# Tuning a minibinder against a Dechloromonas phasin

The target is a phasin domain-containing protein from Dechloromonas.

Target sequence: MIKKAGPFLPSAQSAMEYAQQMMECTAQLLQSQLDIAEKVYTSTTSGYREIIKSGEPAAIMNKLPKIVENTIRVTSEGATGYLTNGLNYQNTVIDLMKNKVPEMNRQFIKGMMESTQISSAS

Starting binder sequence: DFFAEALDFAEKVTDVIVDSIKKGLSPDEIIDAVDDASKKFFKKTAKPILKTGKELFDFLTDSFGLDPDDPSVKRAKKVMEKIEKKAQ

Modelled complex:
């Protein structure tokens, strides 16, 4: 287990900035996924409100296959949105790693070399 | 798996409408009953989002050694609270 970063580990500041960017990216993904779920709910609700408003029990019963078809269509569109958002998140995470991992590694290696060197003046 | 949830939801809505008609409910009462079933479906859909969020935020917090008072951890908690409120 890695101990918490101390003051003499120079990559700790960059790691914190990276963690903050990853947390924000994750929050954006979760909000987007919830927005899709809410849109599926509101679109489905709108669909059967119109059919039920037409009023007669027999007419409503005759429209049940249409209600089912509408529900499946809206949730299939939502599933496509879920997948697209997941792929965009993965691409964003990959881009953040490509931009930060080489710099973090260089600073981490420098810090490790400095912290492991024994100065002759020490 | 999302298709399985869609079929289950379509069945639930159908059952609610049929039962409401058998009970002699008005169109407004039928709409209210279907809205209640739809809110339960939304909550069921929101639960995996909450679970994924907790797992990702916990992974990031553990991986970077963030403490509970870190601004990023506090922000994640507020995002999770917002999602939980919408899932009511």

All structures and binding outcomes here are computed, not measured.

## 1. A10I, I21M and I49Q

Q: The starting binder is our first template, the design to beat. Its A10 touches target T71, its I21 meets target P57, I60 and M61, and its I49 meets target L30, Q33 and L34. Is A10I with I21M and I49Q a predicted upgrade?

A: No, a large downgrade, with no reliable binding arrangement. Crowding at binder position 10 or a polar side chain at 49 could be responsible, but the mutations cannot be separated.

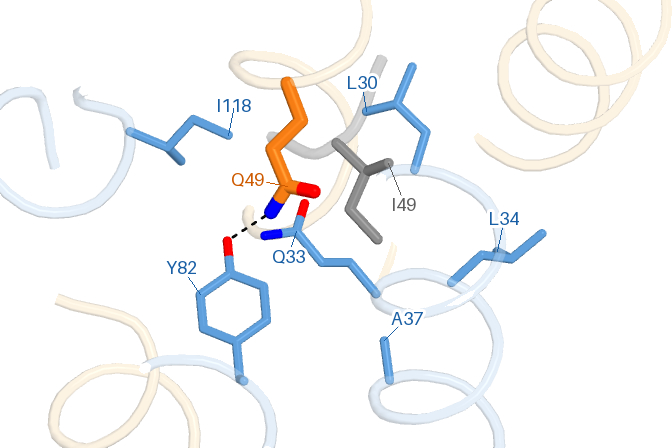
I49Q near target L30, Q33 and L34, with the old side chain gray, the new one orange and target residues blue. The close-ups each come from a single predicted structure, whose polar contacts are dashed; the description keeps to bonds found in a majority of the models.

## 2. I30M and K86Y

Q: Binder I30, in helix 2, touches target I52. Binder K86, in helix 3, lies against target L34 and forms a salt bridge with target D35. On a budget that covers only predicted improvements, does I30M with K86Y qualify?

A: It qualifies; predicted binding goes up, and this becomes the template. Both hydrophobic contacts survive, the salt bridge goes, and binder D70 gains a hydrogen bond to target Q20. Flexible methionine or the tyrosine ring may fit better, though neither earns individual credit.

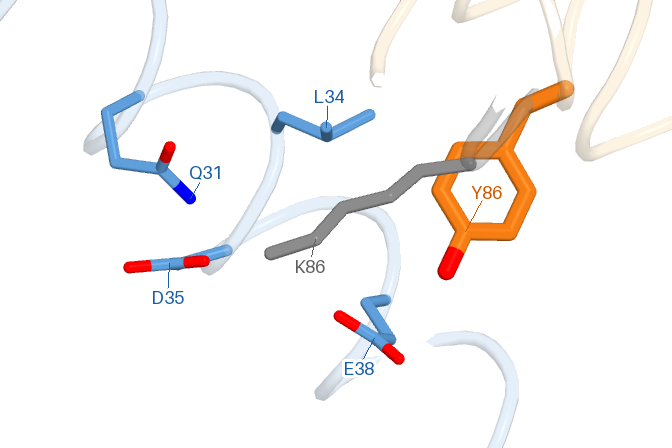
K86Y beside target L34, D35 and E38.

## 3. T14D, P27M and M80W

Q: Binder T14 grazes target Y48 and V68, binder P27 grazes target I52, and binder M80 grazes target L30. How is the T14D, P27M, M80W variant predicted to bind compared with the template?

A: Far more weakly, with no dependable placement. Lightly touching residues may still have little room to grow, but the responsible mutation is unknown.

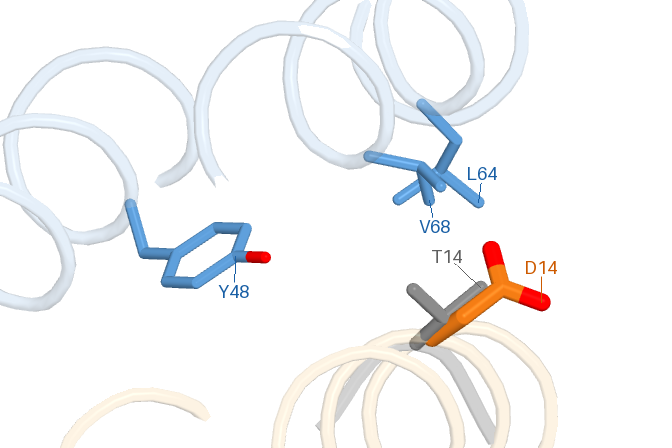
T14D near target Y48, L64 and V68.

## 4. L60K and R75S

Q: Binder L60 rests against target M22 and M23. Binder R75 touches target A27 and forms a salt bridge with target E24. Would predictions prefer L60K with R75S over the template?

A: No, the template is predicted to bind better. Binder K60 keeps only target M22, and binder S75 merely brushes target A27. A charge beside methionines and a lost salt bridge are both plausible costs.

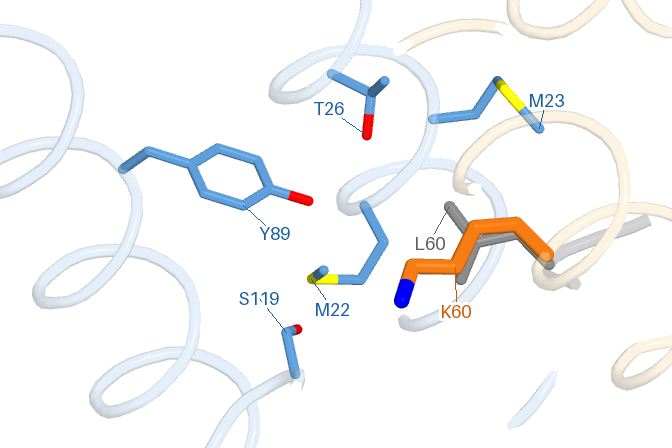
L60K near target M22 and M23.

## 5. F2L

Q: Binder F2, at the start of helix 1, contacts target A37, V40, G78 and A79. When you have a moment, how does F2L compare with the template in predicted affinity?

A: It falls far short. The leucine holds no consistent contact, suggesting that the broad aromatic ring fills this site better.

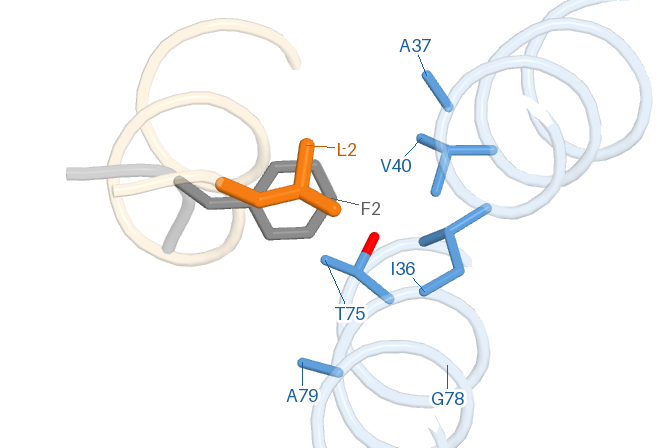
F2L near target A37, V40, G78 and A79.

## 6. V73A

Q: Binder V73, in helix 3, only skims target M23. Is V73A a predicted upgrade?

A: No, more of a sidegrade, so the template stays. Binder A73 and A76 settle against target M23, while binder F57 loses target T26 and A27. The gains and losses may cancel.

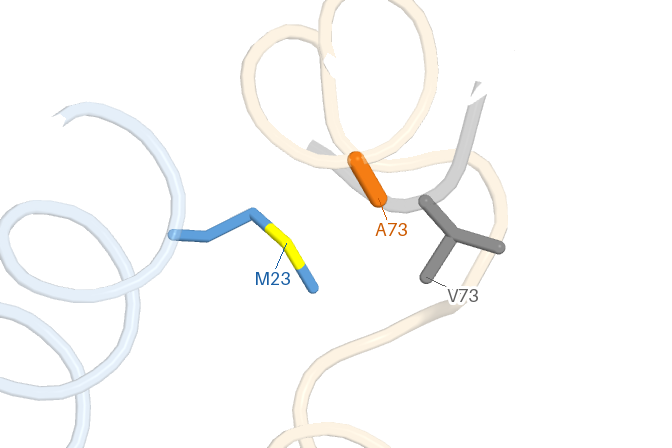
V73A beside target M23.

## 7. S38V

Q: Binder S38, in helix 2, lies against target Y41. If only predicted improvements are worth paying for, does S38V qualify?

A: It qualifies; predicted binding rises, and V38 joins the template. Valine touches both target Y41 and Y48. Its compact, nonpolar branches probably suit these rings better than serine's hydroxyl does.

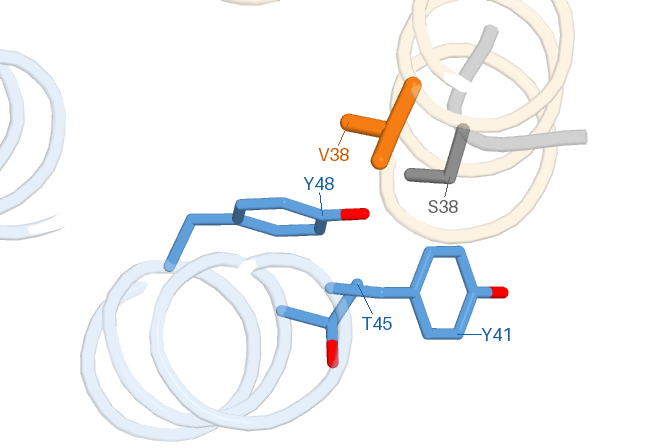
S38V among target Y41, T45 and Y48.

## 8. P27N

Q: Binder P27, near the start of helix 2, makes glancing contact with target I52. How is P27N predicted to bind relative to the template?

A: About as the template does, so it is set aside. Asparagine leans on target I52 and hydrogen-bonds to the backbone of target I52 and G55. These bonds may only repay the cost of taking an amide out of water.

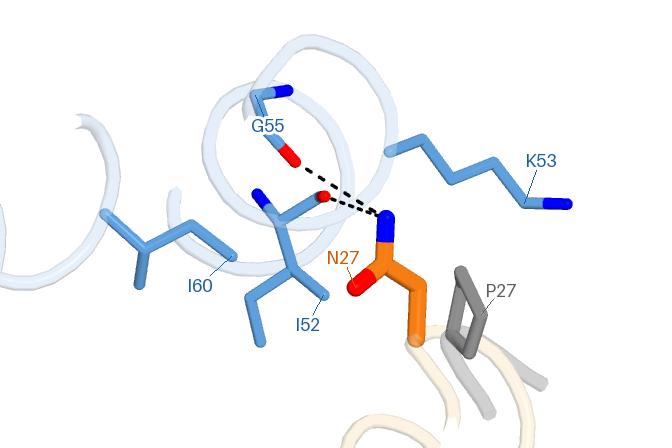
P27N near target I52, K53 and G55.

## 9. A6F

Q: Binder A6, in helix 1, touches target T75. Would predictions prefer A6F for engaging the target?

A: No; neither is predicted to bind better, and A6 stays. The ring reaches target T75, A79 and Y82, but binder F2 loses target A79. The two phenylalanines may compete for one surface.

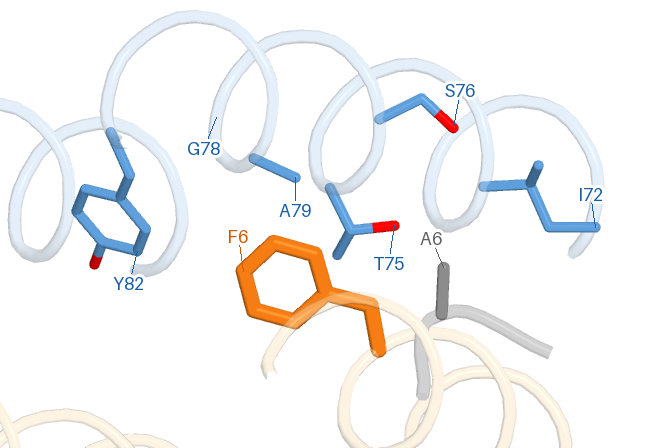
A6F near target T75, A79 and Y82.

## 10. A10Y, F57L and V79N

Q: Binder A10 nestles against target V68, T71 and I72. Binder F57 touches target M23, and binder V79 meets target L30 and Q31. How does A10Y with F57L and V79N compare in predicted affinity?

A: It falls far short of the template and finds no convincing placement. Tyrosine may overfill the alanine's space, though the other mutations also give up hydrophobic surface.

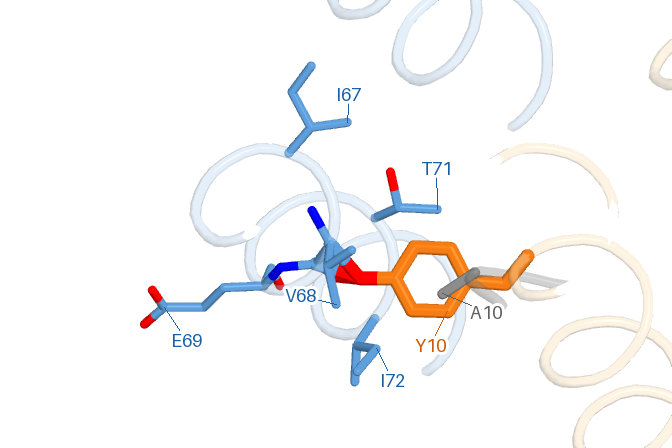
A10Y near target V68, T71 and I72.

## 11. F2L, V38T and D70N

Q: Binder F2 now touches target A79, binder V38 meets target Y41 and Y48, and D70, in a binder loop, hydrogen-bonds to target Q20. Is F2L with V38T and D70N a predicted upgrade?

A: No, a downgrade. Binder L2 does reach target A79 and Y82 here, but binder T38 loses target Y48, and binder N70 loses the hydrogen bond. Any could contribute; F2L has already fared poorly alone.

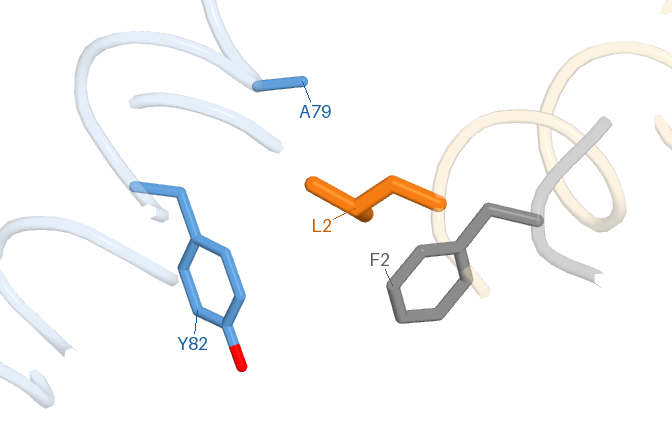
F2L near target A79 and Y82, with the old binder overlaid on the new pose.

## 12. A10T and I17W

Q: In helix 1, binder A10 contacts target V68, T71 and I72, while binder I17 contacts target I52, L64 and I67. With funds only for predicted gains, does A10T with I17W qualify?

A: It doesn't; predicted binding drops sharply. The binder moves, its T10 keeping only target I72 and its W17 turning to target Y48. Binder V18 loses target M61, so the added bulk may be prying helix 1 away.

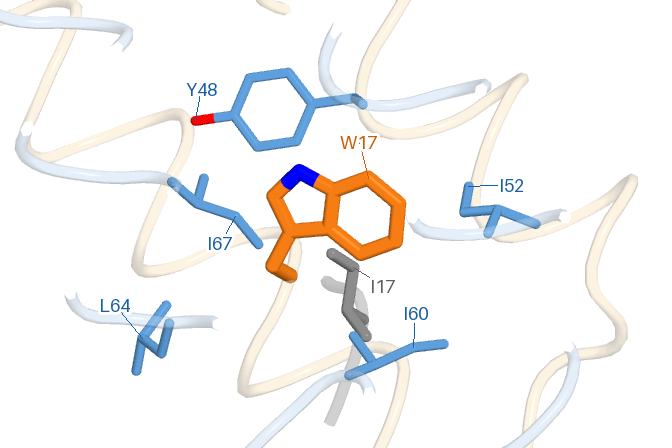
I17W among target Y48, I52, L64 and I67.

## 13. G53A and K82Q

Q: Binder G53 brushes target L30, and binder K82 rests on target L34. How is G53A with K82Q predicted to bind compared with the template?

A: Much as the template does, and neither mutation is kept. Binder A53 meets target L30 more fully, and binder Q82 retains target L34. Lost contacts elsewhere, including binder L56 with target Y89, may offset any benefit.

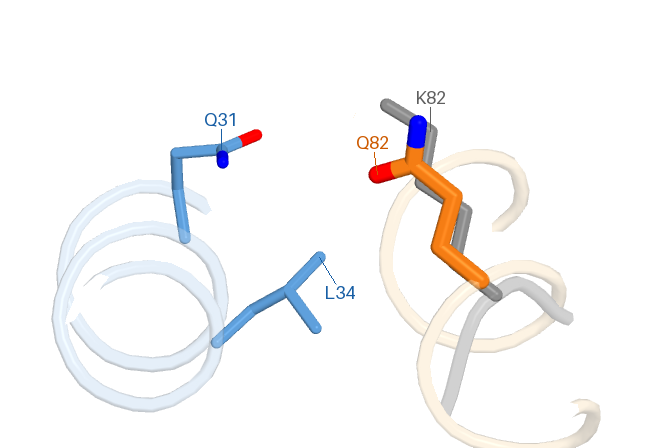
K82Q beside target Q31 and L34.

## 14. M30F

Q: Binder M30 lies against target I52 and I60. Would predictions prefer M30F?

A: No, the template is predicted to bind far better, and the variant has no trustworthy placement. This site accepts isoleucine and methionine, so the rigid, wider ring is probably the wrong shape.

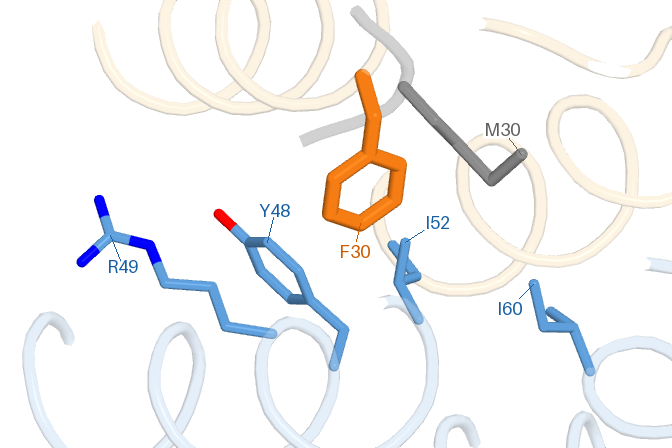
M30F near target I52 and I60, with the variant overlaid on the earlier design's pose.

## 15. I17R and K39W

Q: Binder I17 meets target I52, L64 and I67, while binder K39 just grazes target Y41. How does I17R with K39W compare in predicted affinity?

A: It falls far short of the template. Binder R17 touches target Y48 and I67, binder W39 still only grazes target Y41, and binder F9 and A10 lose target T71. A long, charged side chain in a hydrophobic site is the likelier culprit, though it is not tested alone.

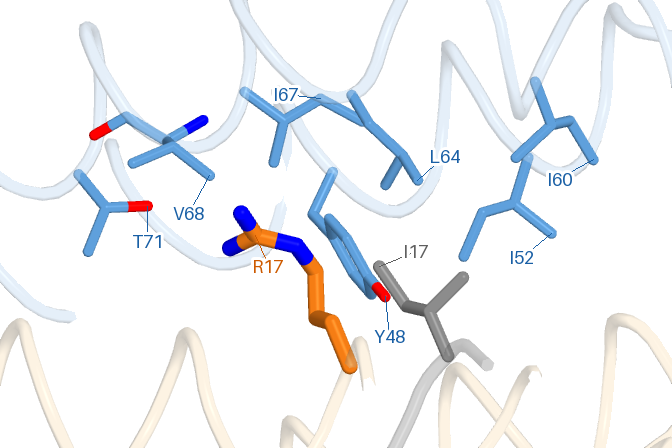
I17R among target Y48, I52, L64 and I67.

## 16. I17W, V38L and R75Y

Q: Binder I17 contacts target I52, L64 and I67, binder V38 contacts target Y41 and Y48, and binder R75 pairs with target E24. Is I17W with V38L and R75Y a predicted upgrade?

A: No, a steep downgrade, and the binder sits differently. Its W17 reaches target Y48, I60 and L64, its L38 loses target Y48, and its Y75 trades the salt bridge for contact with target Q28. Crowding is plausible, but blame cannot be assigned.

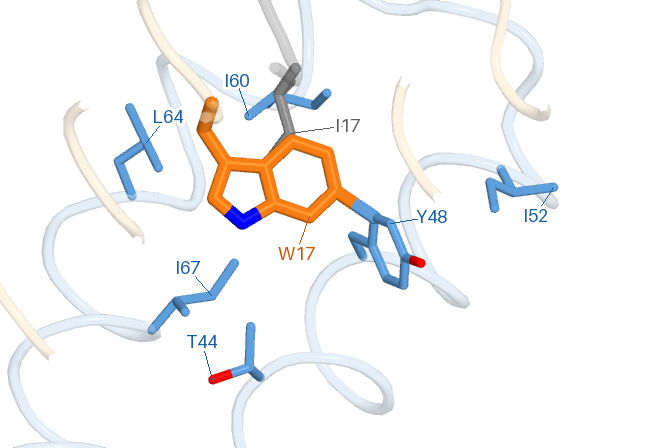
I17W among target Y48, I60 and L64.

## 17. I17Y

Q: Binder I17 sits among target I52, L64 and I67. If the budget allows only predicted improvements, does I17Y qualify?

A: It doesn't; predicted binding goes down. Tyrosine spreads across target Y48, I51, I52, I60 and L64, yet binder A10, V18 and I21 lose target I72, M61 and P57, respectively. A large residue here seems to gain contacts at its neighbors' expense.

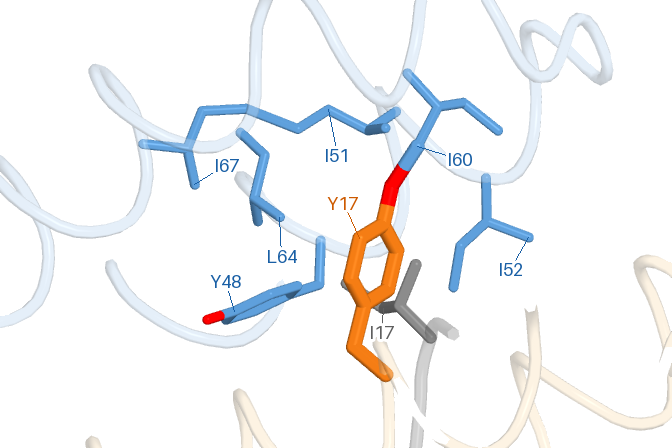
I17Y among target Y48, I51, I52, I60 and L64.

## 18. P27D

Q: Binder P27 lightly touches target I52. How is P27D predicted to bind relative to the template?

A: Far more weakly, with no credible placement. Asparagine is tolerated here and can donate hydrogen bonds to backbone carbonyls. Charged aspartate cannot, and it may be repelled by those oxygens.

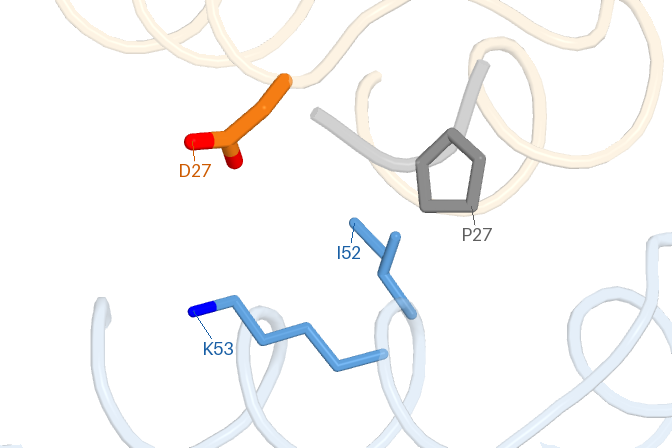
P27D near target I52 and K53, with the variant overlaid on the earlier design's pose.

## 19. T14D, P27N and L60I

Q: Binder T14 touches target L64 and V68, binder P27 skims target I52, and binder L60 meets target M22 and M23. Would predictions prefer T14D with P27N and L60I over the template?

A: Yes, it is predicted to bind better and becomes the template. Binder D14 keeps target V68, binder N27 hydrogen-bonds to the backbone of target I52 and G55, and binder I60 adds target A19 and M112. Since P27N alone changes little, isoleucine's wider contacts are an appealing but unproven explanation. T14D is evidently tolerable here, despite its presence in variant 3.

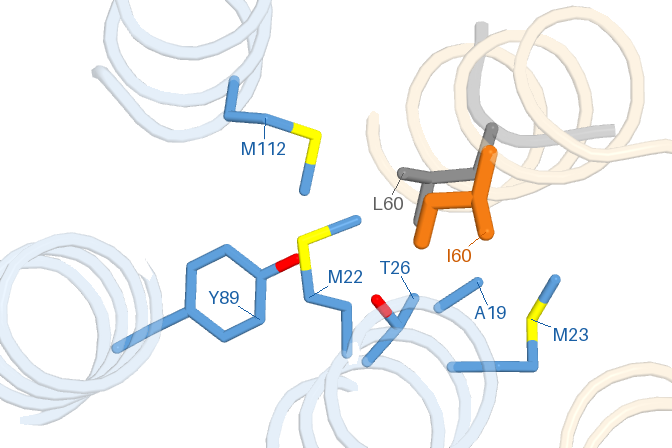
L60I among target A19, M22, M23 and M112.

## The best design and what this target wants

Variant 19 is the best overall, carrying T14D, P27N, I30M, S38V, L60I and K86Y. It is predicted to bind far better than the starting design, with a confidently modeled interface.

Final binder sequence: DFFAEALDFAEKVDDVIVDSIKKGLSNDEMIDAVDDAVKKFFKKTAKPILKTGKELFDFITDSFGLDPDDPSVKRAKKVMEKIEKYAQ

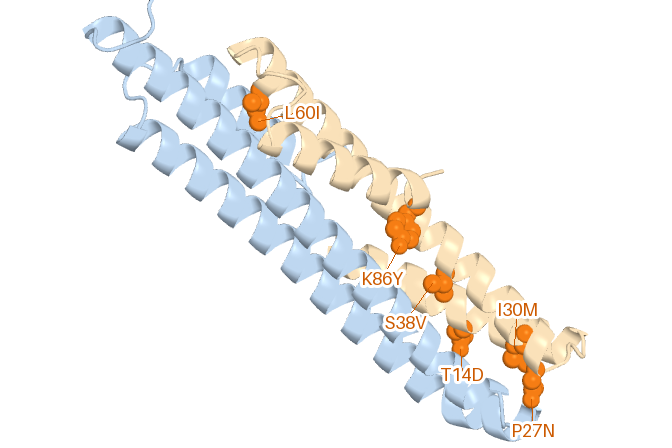
The final complex, with the target pale blue, the binder pale orange and side chains that differ from the start shown as orange spheres.

The predictions favor closely fitting hydrophobic side chains along the target's helices. In binder helix 1, they favor aromatic F2 near target A79 and medium-sized I17 against target I52, L64 and I67. Small A10 by target T71 and I72 looks safest, although its replacements appear only in combinations.

In binder helix 2, the predictions favor flexible M30 against target I52 and I60, compact V38 against target Y41 and Y48, and a branched hydrophobic residue at 60 against target M22 and M23. In binder helix 3, I83 and Y86 cover target L34. The best design also retains polar links from binder D35, D70 and R75 to target R49, Q20 and E24, respectively.

The predictions disfavor bulky or charged residues at binder position 17, phenylalanine at 30, leucine at 2 and aspartate at 27, where neutral asparagine fits. Extra contacts appear to help only when the rest of the interface keeps its fit.